Interviewer: The target is a DinB-like domain-containing protein from Longibacter salinarum: MEQVEYLIDEVEALRTVTDTVPEPVQSGRPTDDDLSMKELYGLIAELDRHERTDWIRRARDEDTPTLSPAEATERVRRGDWNDRDLDVVLDAVQDARRDLVANLTDLDAGTWMREVEVEGESLTLFELVHRFATDDFQRLRDLGYRLHDADLSDRGEE

The starting design is an 86-residue minibinder: MSEEEKEEKLEELIEKLIEYLKSEFKLQAKIQKFAAILSDNDDDDDGDDKEISDEAREEFMDEWDEFEEKFDEDLEEFKEFREEED

Backbone model:
Amino acid sequence: MEQVEYLIDEVEALRTVTDTVPEPVQSGRPTDDDLSMKELYGLIAELDRHERTDWIRRARDEDTPTLSPAEATERVRRGDWNDRDLDVVLDAVQDARRDLVANLTDLDAGTWMREVEVEGESLTLFELVHRFATDDFQRLRDLGYRLHDADLSDRGEE
Amino acid sequence: MSEEEKEEKLEELIEKLIEYLKSEFKLQAKIQKFAAILSDNDDDDDGDDKEISDEAREEFMDEWDEFEEKFDEDLEEFKEFREEED
């Protein structure tokens, strides 16, 4: 079991790499409608800390609550995530996910079978949390491709 | 399946999902490392960055494929578990 020690090592390695990443790469929005790298991380942190935490609590405490996706993306766009150092952004992501995992670990197994409604779709809490993970997986994958494309564009940019 | 076996199975599925959420953090670190490799692909051993990029891309794709497979399997097992509850 290496989770705690490995997490510490991974964060240290990440911070070492980010010392060399140029600020325009960290803060650049590919289009006006896109989020920057810092803002995508900020979005995940905002979701984990607020909407996802609230939805988990409601799934636990209410009988089949109706959950409405809300304004995390708009808050992130209007926020100051691009003004923060990348280290600060990564701390927020790590802390929010750590807290989310702790909340989930505290739930009784039966709570995971409780149902919610999201946009007219009925989901168990398990399926809802799986969707949280799916959305983040897709964001991180898209970010990885974006960073690769940005690197190629910088070389051919003239 | 007995009630005890059902509870153990559900707990296994939950633990896998939580492990996946924790592993996305590790994947985030790997994305940053992958981006740094691409930025540093012209090292002192050549002017041909294609070989380094191909190796990094393959490793990147393998990590995503592994997460995607585990992730899909956990959901499929949960759906099968839920159908057995009916």

Where do they meet?

Designer: Two binder helices lie against a mostly helical target surface. The first runs from target A109 and F126 past R97 to Y41 and V17. The second follows the target from E127 to H148. Every structure and binding outcome here is a computed prediction, not a measurement.

Interviewer: The first variant combines L13N and I14P. Binder L13 touches target F126, and I14 touches target A109, W112 and F126. Will the target be bound less tightly?

Designer: Yes, far less tightly by prediction, and no reliable pose emerges. Asparagine makes a nonpolar contact polar, while proline removes a backbone hydrogen bond from the helix. Either could contribute.

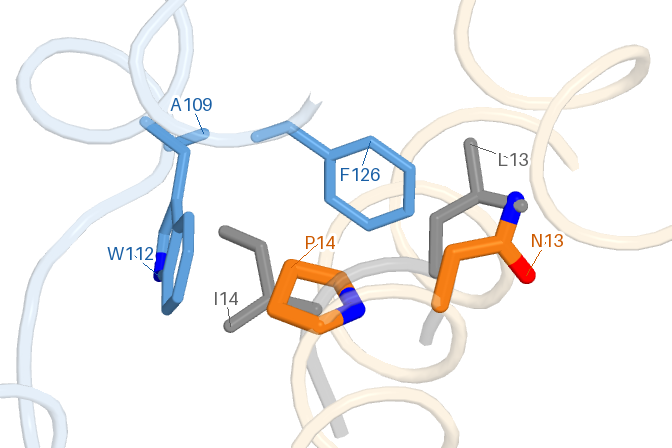
I14P and L13N beside target A109, W112 and F126, with old side chains gray, new ones orange and target residues blue. Throughout, dashed lines are the polar contacts of just the one model drawn; a bond that most other predictions lack is treated as absent in the text.

Interviewer: Next come L13P and R57Q, where R57 rests against target H148. Do they make the association less stable?

Designer: Yes, its predicted stability falls. P13 still touches target F126, and Q57 hydrogen-bonds to target H148. But binder I14 loses target A109, and I18 loses target L104 and W112, suggesting that proline disturbs the first helix.

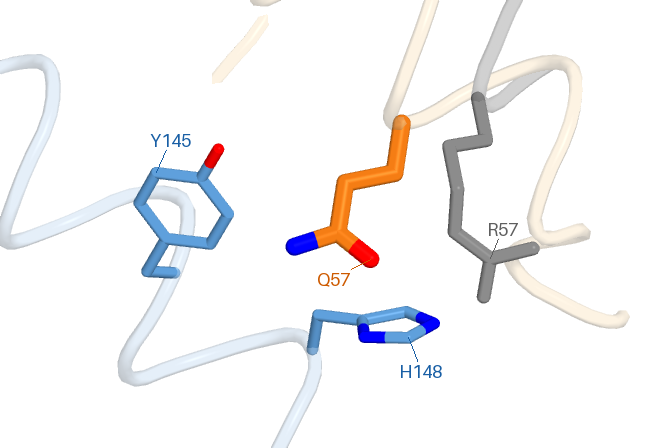
R57Q beside target Y145 and H148.

Interviewer: Binder F78 sits among target M113, T124, F126 and E127, and F81 also touches that methionine. If built, would a variant with F78R and F81V beat the reference, the best design so far?

Designer: Probably not; it is predicted to fall far short. R78 keeps only target F126, and V81 has no lasting contact. Removing both rings probably leaves this largely nonpolar patch poorly covered.

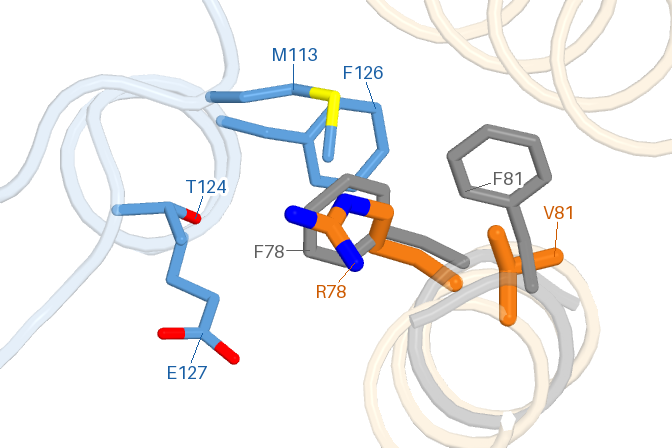
F78R and F81V beside target M113, T124, F126 and E127.

Interviewer: Binder S53 has no consistent partner, and F67 lies against target F137. Will S53K with F67Q loosen binding?

Designer: No, the prediction is tighter binding, so this becomes the reference. K53 packs against target H148 and makes hydrogen bonds with it involving the backbone, while Q67 retains target F137. The pose also moves, bringing binder F25 onto target I44, V93 and L140. The lysine contact may help, but neither mutation is tested alone.

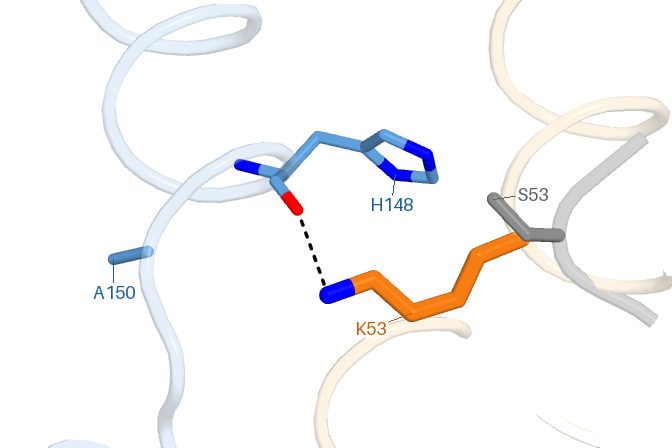
S53K beside target H148 and A150.

Interviewer: In the binder's loop, D42 grazes target R155 and D46 has no regular contact. Do D42Q and D46K destabilize the association?

Designer: No, computed stability is about the same, and the reference stays. Neither new residue settles against the target, so charge at these positions seems to matter little.

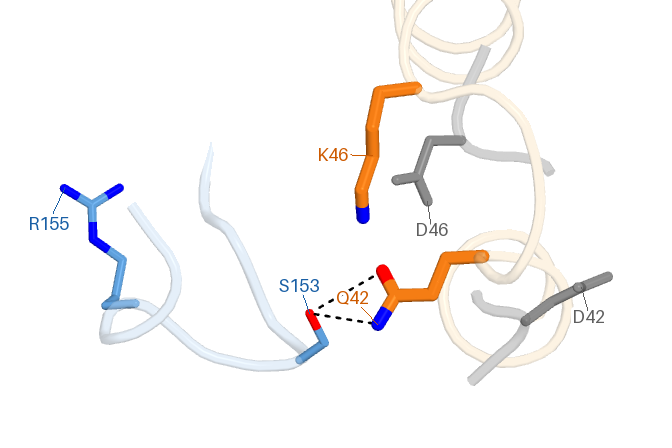
D42Q and D46K near target S153 and R155.

Interviewer: Binder L17 touches target F126, V129 and H130, while E59 has no steady partner. Would L17F with E59D outperform the reference?

Designer: Probably not; predicted binding is much weaker. F17 loses target V129, D59 stays uninvolved, and binder Y20, E24 and F25 each lose a contact. The ring may alter the fit, and aspartate favors helices less than glutamate, but the contacts don't single out a cause.

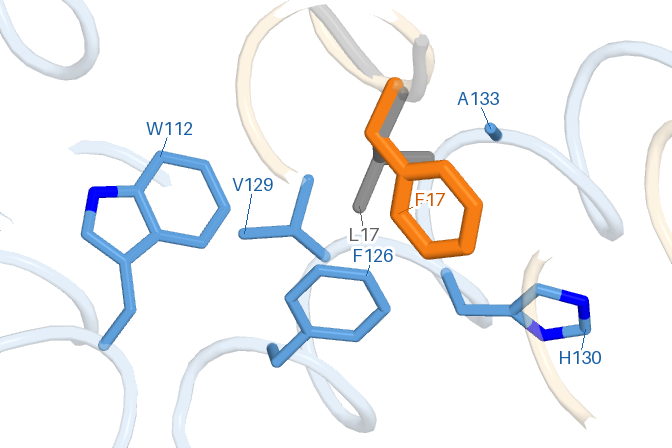
L17F beside target W112, F126, V129, H130 and A133.

Interviewer: Binder F25 now touches target E10, V11, L14, I44, V93 and L140, and F81 touches target M113. Will F25H and F81M weaken the hold?

Designer: No, it is modelled as about equally tight, so the reference stands. H25 touches only target E10 and Q94, and M81 lets go. In the shifted pose, binder Q28 gains target Y41, and I31 gains target L140 and L143, which may compensate.

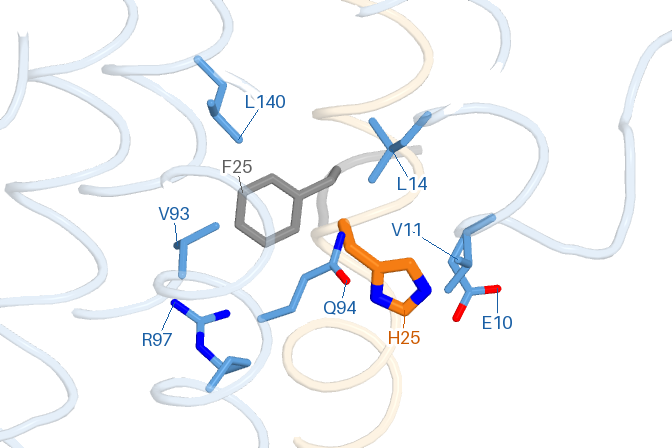
F25H beside target E10, L14, V93, Q94 and L140.

Interviewer: Binder Y20 rests on target A133. F71 touches target H130, A133, T134 and F137, with a backbone hydrogen bond to that histidine. Do Y20L and F71H make the complex less stable?

Designer: No, it is predicted to become more stable, and both mutations join the reference. H71 keeps the backbone bond, still packs against target A133 and F137, and adds a hydrogen bond to target T134. L20 only brushes target H130. A polar ring plausibly suits this partly polar spot, though Y20L and an accompanying shift in pose could also contribute.

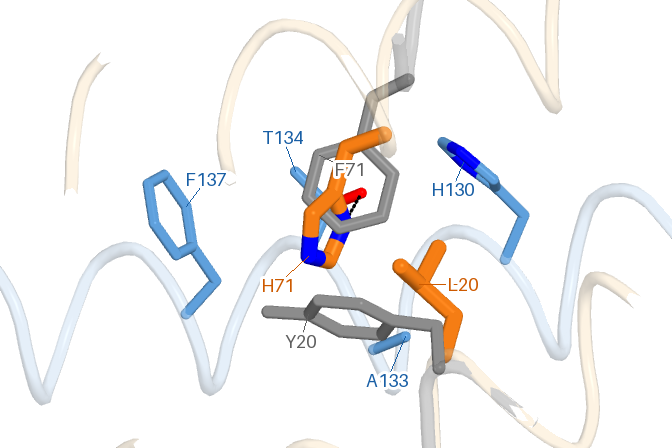
F71H and Y20L beside target H130, A133, T134 and F137.

Interviewer: Binder L21 touches target R97, V129 and A133. R82 touches target M113 and T124 and forms salt bridges with target E115 and E127. Would a variant with L21F and R82A be the stronger binder?

Designer: Probably not; it trails far behind in the prediction. F21 reaches target L100, L104 and F132 but loses V129, and the pose shifts. A82 merely grazes target M113. The lost salt bridges, the added bulk or both may outweigh the new packing.

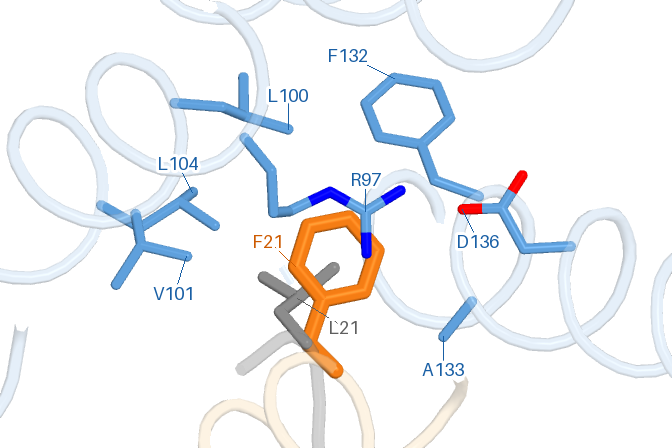
L21F beside target R97, L100, L104, F132 and A133.

Interviewer: Binder E24 touches target I44 and L140 and pairs with target R97, close to the like charge of D136. F78 still has its four partners. Will E24D and F78Y loosen binding?

Designer: Yes, looser binding is expected. D24 loses the packing and salt bridge yet stays near target D136, so the shorter acid seems to keep only the repulsion. Y78 retains all four partners, now hydrogen-bonding to target T124. That points toward E24D, without isolating it.

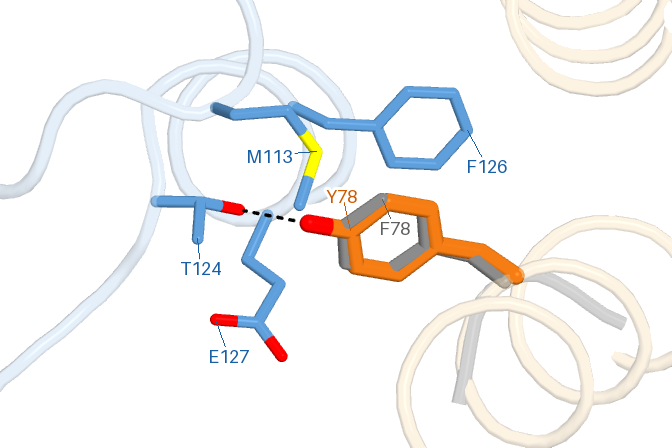
F78Y beside target M113, T124, F126 and E127.

Interviewer: Binder F34 covers target G144, L147 and H148. Does F34I, together with F78L at the patch around target M113, reduce stability?

Designer: Yes, sharply, according to the prediction. I34 has no sustained contact, L78 keeps only target F126, and the pose moves. Both replacements are nonpolar, so these sites probably need a ring's reach and breadth as well.

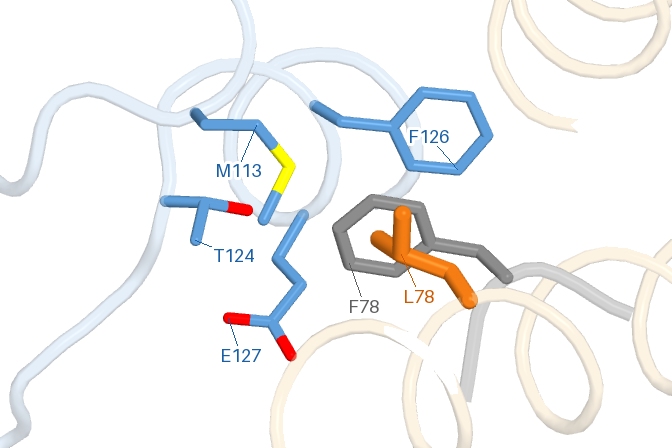
F78L beside target M113, T124, F126 and E127.

Interviewer: Binder F60 lies on target G144 and Y145, and R82 bridges to the two target glutamates. Would F60Y with R82G beat the reference?

Designer: Probably not; its predicted binding is weaker. Y60 loses target Y145, and G82 holds nothing. Glycine removes the salt bridges and tends to loosen helices. Both variants lacking this arginine fare worse, which suggests it matters, although each carries another mutation.

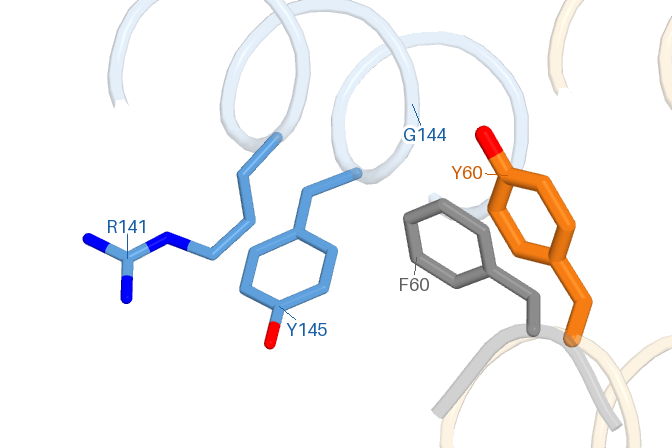
F60Y beside target R141, G144 and Y145.

Interviewer: Binder L10 touches target A109 and M113. E68 touches target F137 and forms a salt bridge with target R141. Will L10F and E68F leave the target less tightly bound?

Designer: Yes, much less tightly in the model. F10 adds target W112 and F126, but binder I14 loses target A109 and F81 loses target M113. F68 touches both old partners without the charge pairing. The larger residue at 10 may displace its neighbors, and the missing salt bridge may add to the cost.

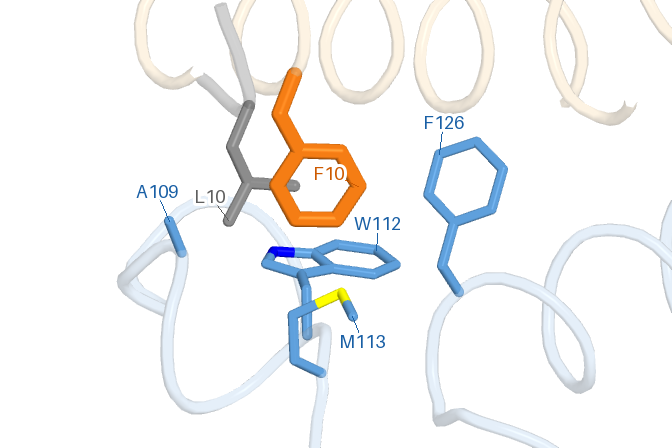
L10F beside target A109, W112, M113 and F126.

Interviewer: Now L10Y at that same site comes with K33M, where the lysine just skims target V17. Is the association less stable?

Designer: Yes, the computed drop is large. Y10 keeps both partners and hydrogen-bonds to the backbone of target A109, and M33 packs against target V17. However, the pose shifts, and binder L21, E24 and F25 lose target V129, L140 and Q94, respectively. An aromatic at 10 may reseat the helix unfavorably, though neither ring is tested alone.

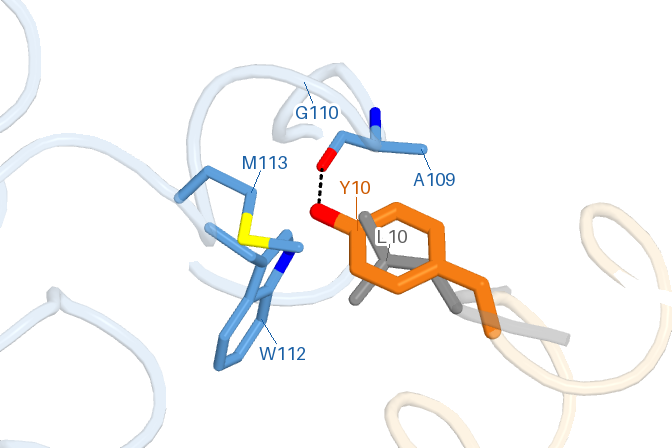
L10Y beside target A109, G110, W112 and M113.

Interviewer: L17F returns, this time with K50S. The leucine touches target F126, V129 and H130, and the lysine lightly meets target R155. Would this variant beat the reference?

Designer: Probably not; they are predicted to be about even, and the reference stays. F17 again loses target V129, and S50 has no stable contact. Binder L10 gains target F126, and I18 gains target L104 and W112, perhaps compensating. So phenylalanine can be tolerated here, and the earlier drop may depend on E59D or on that different reference.

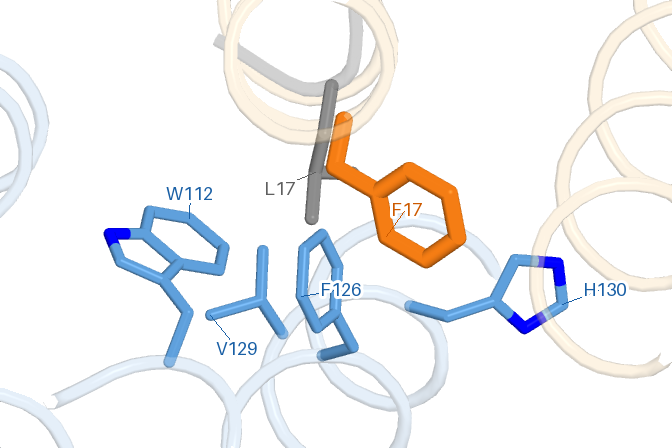
L17F beside target W112, F126, V129 and H130.

Interviewer: Binder Q32 touches target L14 and hydrogen-bonds to target Y41, while F34 spans target G144, L147 and H148. Will Q32E and F34L weaken binding?

Designer: Yes, weaker binding is predicted. E32 keeps the hydrogen bond and adds target V17 and L147, but L34 slips out of contact, and binder E24 loses its salt bridge to target R97. Losing the ring at 34 is a plausible cause, as is placing a charge among nonpolar residues.

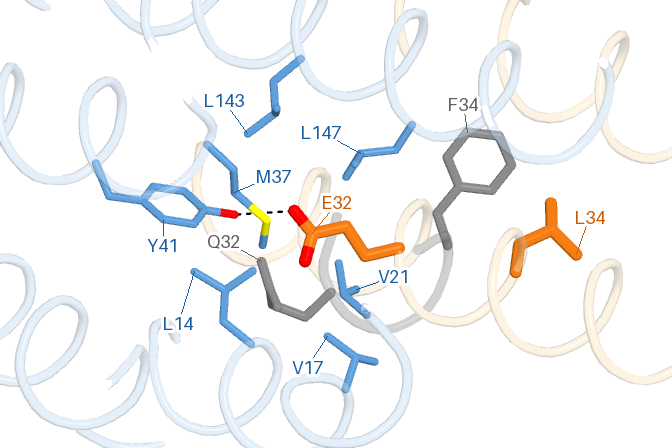
Q32E and F34L beside target L14, V17, Y41 and L147.

Interviewer: Which design is best overall?

Designer: The one carrying Y20L, S53K, F67Q and F71H. It is predicted to bind better than the start, with a confidently modelled interface. Its sequence is: MSEEEKEEKLEELIEKLIELLKSEFKLQAKIQKFAAILSDNDDDDDGDDKEIKDEAREEFMDEWDEQEEKHDEDLEEFKEFREEED

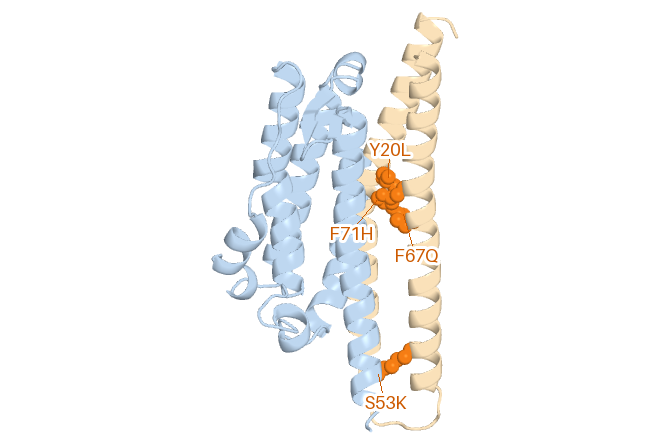
The final complex, with the target pale blue, the binder pale orange and side chains that differ from the start as orange spheres.

Interviewer: What does this target want from a binder?

Designer: With mutations always paired, the lessons for single positions are inferences. The predictions favor an intact first helix, with aliphatic residues at binder 10, 13, 14 and 21 along the target surface from A109 to A133. They favor phenylalanine at 34 against target G144, L147 and H148, and at 78 against target M113 and F126. Binder F60 and W64 cover the target stretch from F137 to Y145.

Around that packing, they favor keeping three charge pairings: binder E24 with target R97, binder E68 with target R141, and binder R82 with target E115 and E127. Histidine at 71 appears to suit target T134, and lysine at 53 may help near target H148, while binder 25, 42, 46 and 81 look more forgiving. The predictions argue against proline in the first helix, aromatics at 10, smaller residues at 34 or 78, and giving up those salt bridges.